# Shaping a nanobody against DOPA 4,5-dioxygenase

The target is DOPA 4,5-dioxygenase: MILRLPGLTSPPDSRQPTPMVPQESSSFMTDPASAYHAHIYFDQDSREAALTLREQVAAAFPDLEIGRFHEREVGPHPKWSCQIAFPLEAFGTLIPWLMANRGSLTIFLHPLTGDDLADHRDLACWLGREETLKLEMFGA

The starting nanobody is: DVQLQESGGGLVQAGGSLRLSCAASGSISSNLVMGWWRQAPGKEREFVARIIGRSDISLADSVKGRFTISIDSAENTLALQMNRLKPEDTAVYYCFAVINDLYWGQGTQVTVSS

Predicted structure:
């Protein structure tokens, strides 16, 4: 789901202010990131469900890069995981589909802005049960 | 359980048209994904097209402008209209559906002669 910038302030009456714009709102009004990761989280008990979801994504979204199926904790992830890398253009199709088809699996979703800590902490989105990430590796 | 049956394949001369159909038996959900992959002899499977619901369509670059995908939810039937066929389109075409699980049809041969 692409973030909609909350509107610029109310339009002025016709005597007009520029929407000011709160200048500090520039990050709020910037374009969304062009690339994202979604991580399918799983464990031994949900391994087969995760493989099934991975196969469905591969068949239905052939242009997406699907990472290795990690049967161990890697990076900041507190569970086993499989990464799906996708561009902004796929967000509006992929994410609603994942919401409907993930079953009980948690999906950890974040943009790629160039700031790893912000991506994983401030800009994180969770489909299902939130987990606690190992953010120390990003300087947290 | 869902079964998929493709039909409409065959032999056609280059420049011609074919319409493939894929009939789905069983219950169909509103978040249905259906589509086609194809495999030519000696090559890896290649994505052709998919549709989510009735209107979210993705086509492989190699078929854009020539192929059209649609679904008739009343009849649970997926169609692939293939126009301006080229010898490079020769392959076995496999229908797939994602309905709680991933299902594949048995394939239908399309042969395009020059």
């Amino acid at each position: 789901m692409i973030l909609r910038l909350p509107g610029l302030t109310s339009p002025p009456d016709s005597r007009q202010p520029t929407p000011m714009v709160p200048q500090e709102s520039s990050s709020f009004m910037t374009d969304p990131a062009s690339a994202y990761h979604a991580h399918i989280y799983f464990d031994q008990d949900s391994r087969e469900a995760a493989l099934t979801l991975r196969e469905q994504v591969a068949a239905a979204f052939p242009d997406l890069e699907i990472g290795r199926f990690h049967e161990r904790e890697v990076g900041p992830h507190p569970k086993w995981s499989c990464q799906i890398a996708f561009p902004l253009e796929a967000f509006g199709t992929l994410i609603p589909w994942l919401m409907a088809n993930r079953g009980s699996l948690t999906i950890f979703l974040h943009p790629l802005t160039g700031d790893d800590l912000a991506d994983h902490r401030d800009l994180a989105c969770w489909l299902g049960r939130e987990e606690t990430l190992k953010l120390e590796m990003f300087g947290a | 359980d869902v079964q998929l049956q493709e039909s409409g394949g065959g032999l056609v001369q280059a420049g011609g048209s074919l319409r493939l159909s894929c009939a789905a038996s069983g219950s169909i959900s509103s978040n249905l994904v259906m589509g086609w992959w194809r495999q030519a002899p000696g090559k890896e499977r290649e994505f052709v097209a998919r549709i989510i619901g009735r209107s979210d369509i993705s086509l492989a670059d190699s078929v854009k402008g020539r192929f059209t995908i649609s679904i008739d939810s009343a009849e649970n039937t997926l169609a692939l209209q293939m126009n301006r066929l080229k010898p490079e389109d020769t392959a076995v075409y496999y229908c797939f559906a994602v309905i709680n699980d991933l299902y594949w049809g048995q394939g239908t041969q399309v042969t395009v002669s020059s």

The site on the target combines helical residues (T52, E55, Q56, A58, A59, A60, T93, W97 and N101) with a loop (F61, P62 and D63). The binder meets it with all three complementarity-determining regions (CDRs) and with framework residues W37 and F47. Numbering runs sequentially along each chain and follows no antibody scheme.

All structures and binding effects here are computed, and none is measured. Each trial changes the incumbent, meaning the best design so far.

## CDR2 and the base of CDR3

What happens when the binder goes from D to T at position 56 and from F to Y at position 96? Predicted affinity decreases sharply. In the incumbent, D56 of CDR2 hydrogen-bonds to target T93, while F96 of CDR3 rests against target A59 and A60. The variant cannot be placed reliably. A tyrosine hydroxyl may suit those nonpolar alanines poorly, but either change could be responsible.

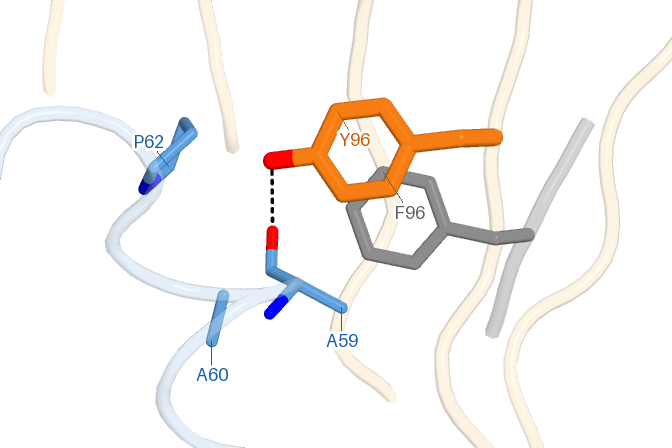
F to Y at position 96 is shown near target A59, A60 and P62, with the old side chain gray, the new one orange and the target blue. In every panel, a dashed line is a polar contact in that particular model; the text follows the consensus of the predictions, so the two can differ.

How does D to R at position 56 fare, again with F to Y at position 96? This pair also comes out far behind in the prediction. No dependable model shows what becomes of the contacts with target T93, A59 and A60. The shared tyrosine is a suspect, though reversing the charge at position 56 could also hurt.

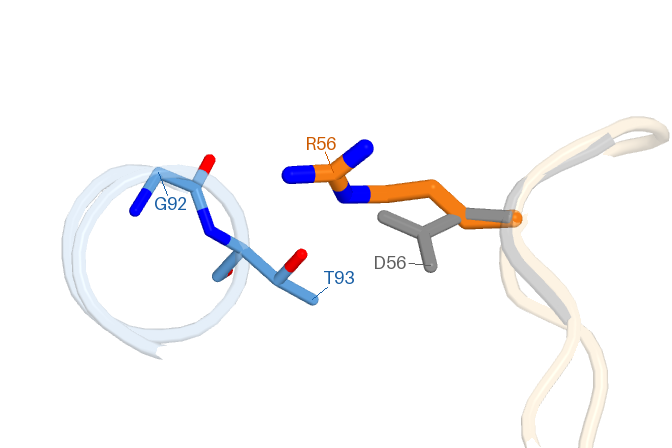
D to R at position 56 is laid onto the incumbent's pose near target G92 and T93.

Does I to L at position 52 matter? It is predicted to be neutral, so I52 stays. This CDR2 side chain switches from target F61 to W97, while binder V33 moves from target W97 to A60. One set of hydrophobic contacts apparently replaces another of similar worth.

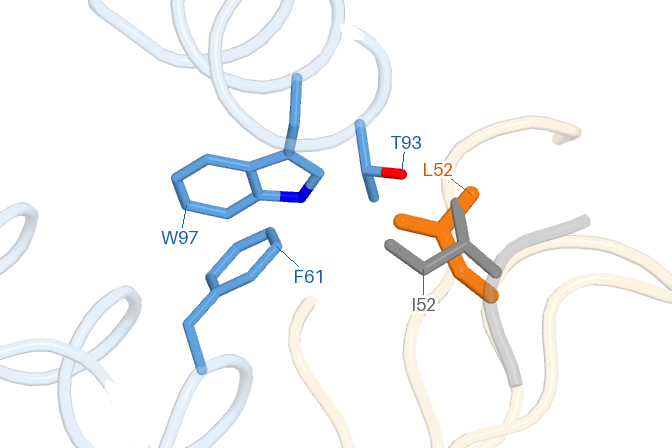
I to L at position 52 is shown with target F61, T93 and W97.

## CDR1 and the neighbouring loops

What about N to D at position 31 with R to L at position 50? The calculation strongly disfavors them. In the incumbent, N31 of CDR1 only grazes target W97 and A100, whereas R50 of CDR2 hydrogen-bonds to the backbone of target A60. Leucine's side chain cannot make that bond, a plausible cause, although the variant's position is uncertain and the new aspartate may contribute.

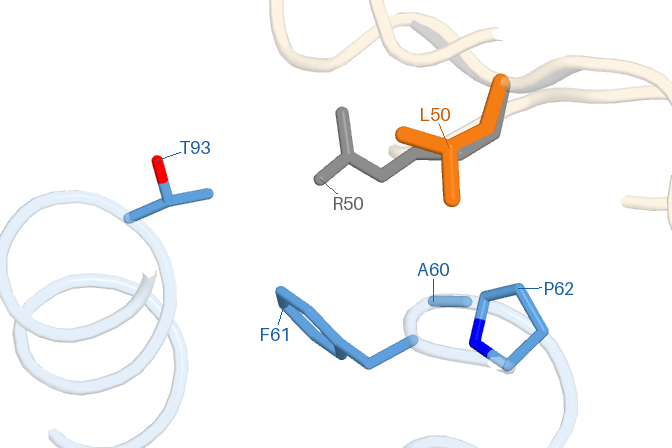
R to L at position 50 is overlaid on the incumbent's pose beside target A60, F61, P62 and T93.

What follows from D to H at position 56 and D to N at position 101? The pair is predicted to be tolerated, without displacing the incumbent. Binder H56 brushes target T93 and lacks the aspartate's hydrogen bond, suggesting that this bond is dispensable. In CDR3, position 101 keeps its faint contact with target T52 and Q56.

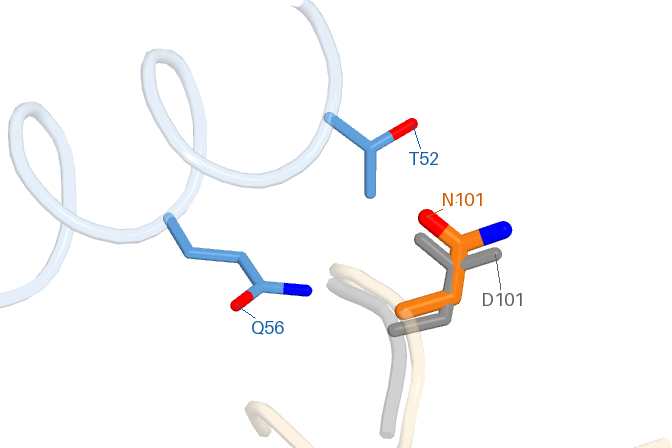
D to N at binder position 101 is shown near target T52 and Q56.

How does CDR1 respond to L to S at position 32 and V to A at position 33? Predicted affinity increases, and both changes are carried forward. Position 32 has no stable target contact before or after. V33 lies against target W97, while the smaller A33 only skims W97 and A60. Meanwhile binder R50 gains packing against target A60, and binder I52 against W97. Trimming CDR1 may let CDR2 settle closer, though neither change can be credited alone.

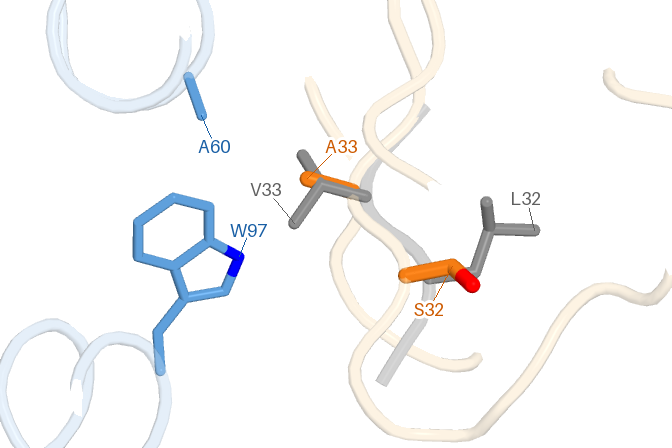
V to A at position 33 and L to S at position 32 appear near target A60 and W97, with the old binder laid onto the new pose.

Where do N to G at position 31 and D to E at position 101 lead? The variant comes out behind in the prediction. Binder position 31 trades packing against target A100 for backbone hydrogen bonds to target W97 and N101. Binder E101 grazes target Q56 but no longer T52, and the backbone of binder N100 gains a bond to Q56. These contacts do not explain the loss.

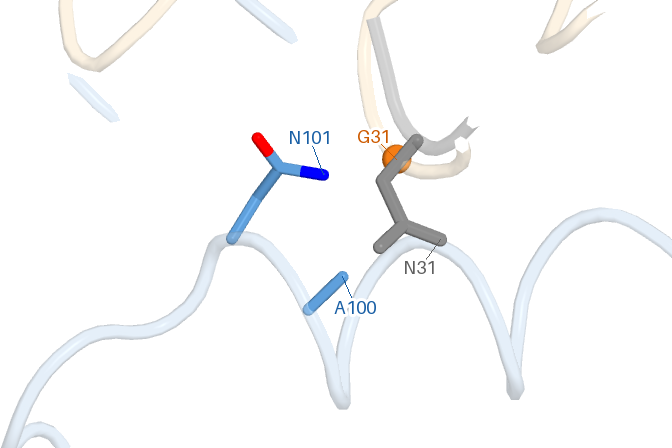
N to G at position 31 is shown beside target A100 and N101.

## CDR3 against the helices

What does L to Y at position 102 do? It is predicted to be severely damaging. Binder L102 lies along target E55, Q56 and A59, and the tyrosine variant has no trustworthy placement. A rigid ring with a polar tip may fit this helix surface less well than leucine does.

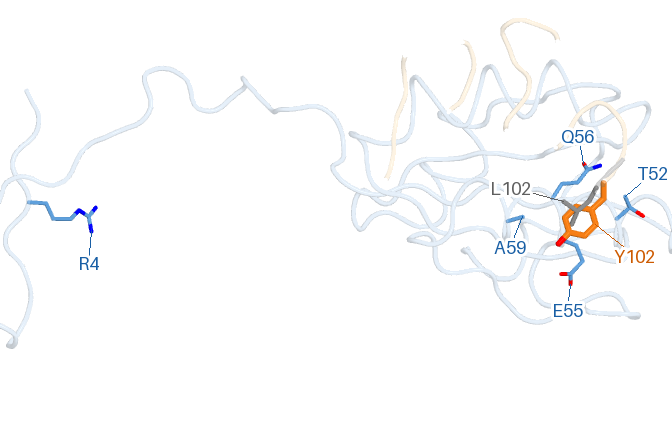
L to Y at position 102 is shown with target residues including E55, Q56 and A59.

And V to I at position 98? The calculation favors it, making this the new incumbent. Both side chains sit against target Q56 and W97. With the partners unchanged, the gain may come from isoleucine's extra carbon filling the space between them more fully.

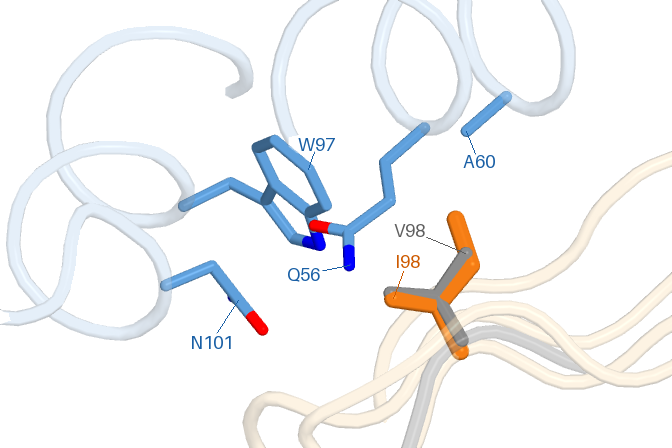
V to I at position 98 is shown among target Q56, A60, W97 and N101.

What comes of I to W at position 98? Predicted affinity decreases steeply, so I98 stays. Its fit against target Q56 and W97 gives way to an uncertain binding arrangement. The space probably accommodates one extra carbon but not a bulky indole.

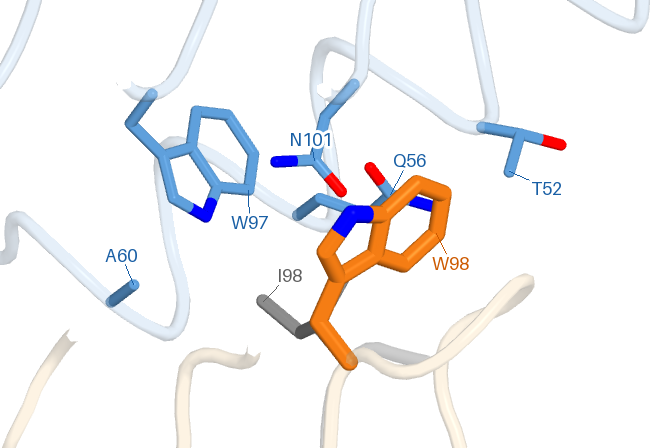
I to W at position 98 is laid onto the incumbent's pose near target Q56, A60 and W97.

## Polar contacts and the rim

How do D to E at position 56 and N to D at position 100 perform? They come out far behind in the prediction. Binder D56 bonds to target T93 and binder N100 lightly touches target Q56, but the variant's contacts cannot be read reliably. The longer acid in CDR2 or the added charge in CDR3 could be at fault.

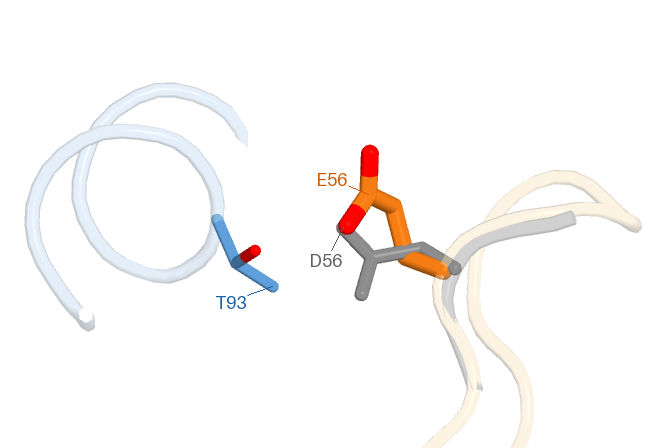
D to E at position 56 is overlaid on the incumbent's pose beside target T93.

What is the effect of R to G at position 50? It is predicted to be strongly deleterious. Glycine removes the side chain that both leans on target A60 and bonds to its backbone, and no convincing complex emerges. This single change suggests that losing R50 also hurts the earlier leucine variant.

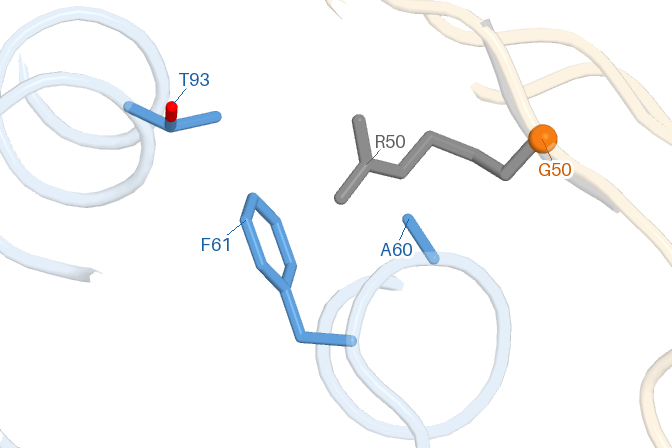
R to G at position 50 is laid onto the incumbent's pose near target A60, F61 and T93.

Do S to T at position 29 and S to K at position 58 make a difference? Predicted affinity is about the same, and neither is kept. Position 29 of CDR1 makes no lasting target contact either way. In CDR2, K58 reaches target P62 and forms a salt bridge with D63, where serine has no steady partner. An exposed ion pair may barely repay the cost of shedding water.

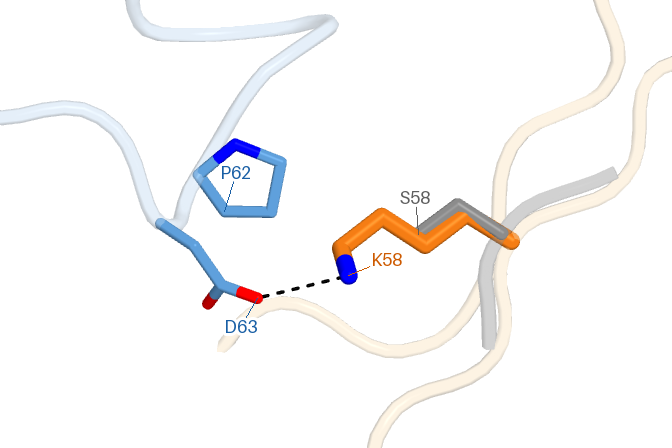
S to K at position 58 is shown with target P62 and D63.

What if CDR3 takes D to Y at position 101 and L to Q at position 102? The calculation heavily disfavors the pair. Binder D101 is only marginally in touch with target T52 and Q56, while L102 covers E55 and A59. The variant's placement is unresolved. Polar glutamine may be a poor substitute for leucine there, though the tyrosine could share the blame.

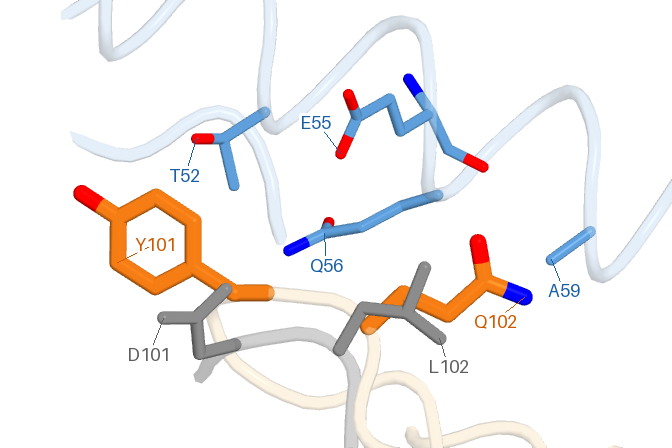
D to Y at position 101 and L to Q at position 102 are overlaid on the incumbent's pose near target T52, E55, Q56 and A59.

How does N to F at position 31 work with S to K at position 58? The combination is predicted to be beneficial and becomes the incumbent. K58 again meets target P62 and D63. F31 has no steady target contact, giving up N31's packing against target A100 and its current backbone bond to W97. However, binder S32 now bonds to W97 through its backbone and also to target N101, while the backbone of binder N100 bonds to target Q56. Since K58 brings no gain in its earlier pairing, rearranged loops may matter, but neither change is tested alone.

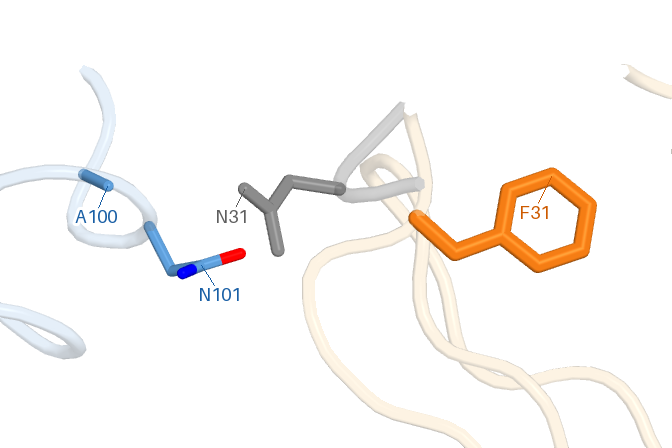
N to F at position 31 is shown near target A100 and N101.

What does D to H at position 56 do by itself? It is predicted to be neutral, so D56 remains. Histidine still rests against target T93 without the hydrogen bond, again suggesting that this bond is not essential.

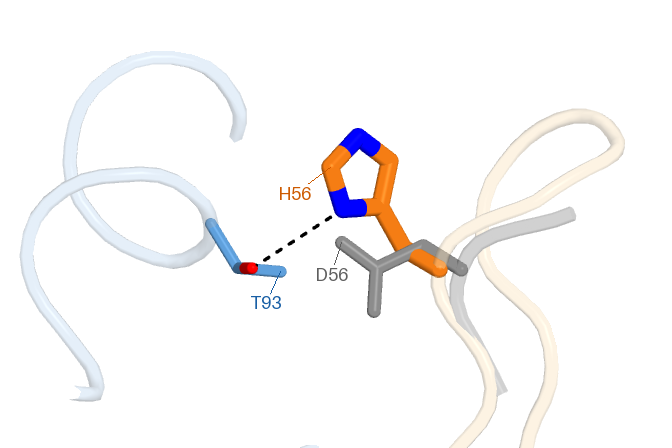
D to H at position 56 is shown beside target T93.

## The whole interface

The best design carries N to F at position 31, L to S at 32, V to A at 33, S to K at 58 and V to I at 98. Its predicted affinity is far above that of the start, and its interface is modelled with confidence.

Its sequence is: DVQLQESGGGLVQAGGSLRLSCAASGSISSFSAMGWWRQAPGKEREFVARIIGRSDIKLADSVKGRFTISIDSAENTLALQMNRLKPEDTAVYYCFAIINDLYWGQGTQVTVSS

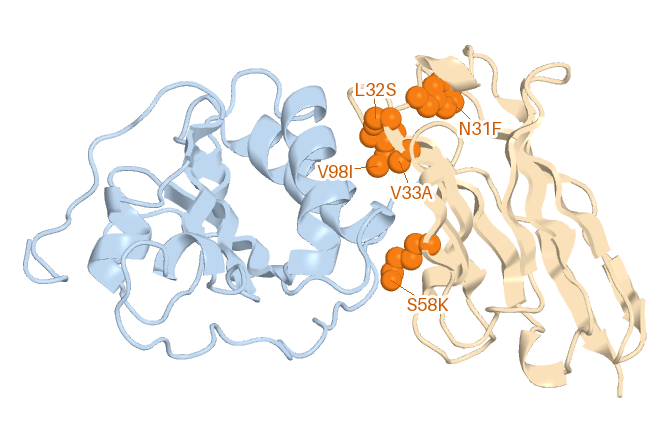
The final complex shows the target in pale blue, the binder in pale orange and the side chains that differ from the start as orange spheres.

The predictions favor a binder with a closely fitted hydrophobic centre. Binder W37, F47 and F96 cover target A59, A60 and P62, with W37 also bonding to the backbone of A59. Position 52 accepts isoleucine or leucine. Among the residues tried, isoleucine does best at 98, against target Q56 and W97, and leucine at 102, against E55 and A59.

Around that centre, the predictions favor arginine at 50, bonded to the backbone of target A60, and small residues at 32 and 33 together. F31 and K58 are favored as a pair, with the lysine facing target D63. Position 56 accepts aspartate or histidine.

The calculations argue against tryptophan at 98, tyrosine at 102 and removing R50. Tyrosine at 96 and glutamine at 102 are suspect, though each appears only alongside another change. Extra hydrogen bonds or salt bridges do not guarantee a predicted gain, so judge each by how the whole interface fits.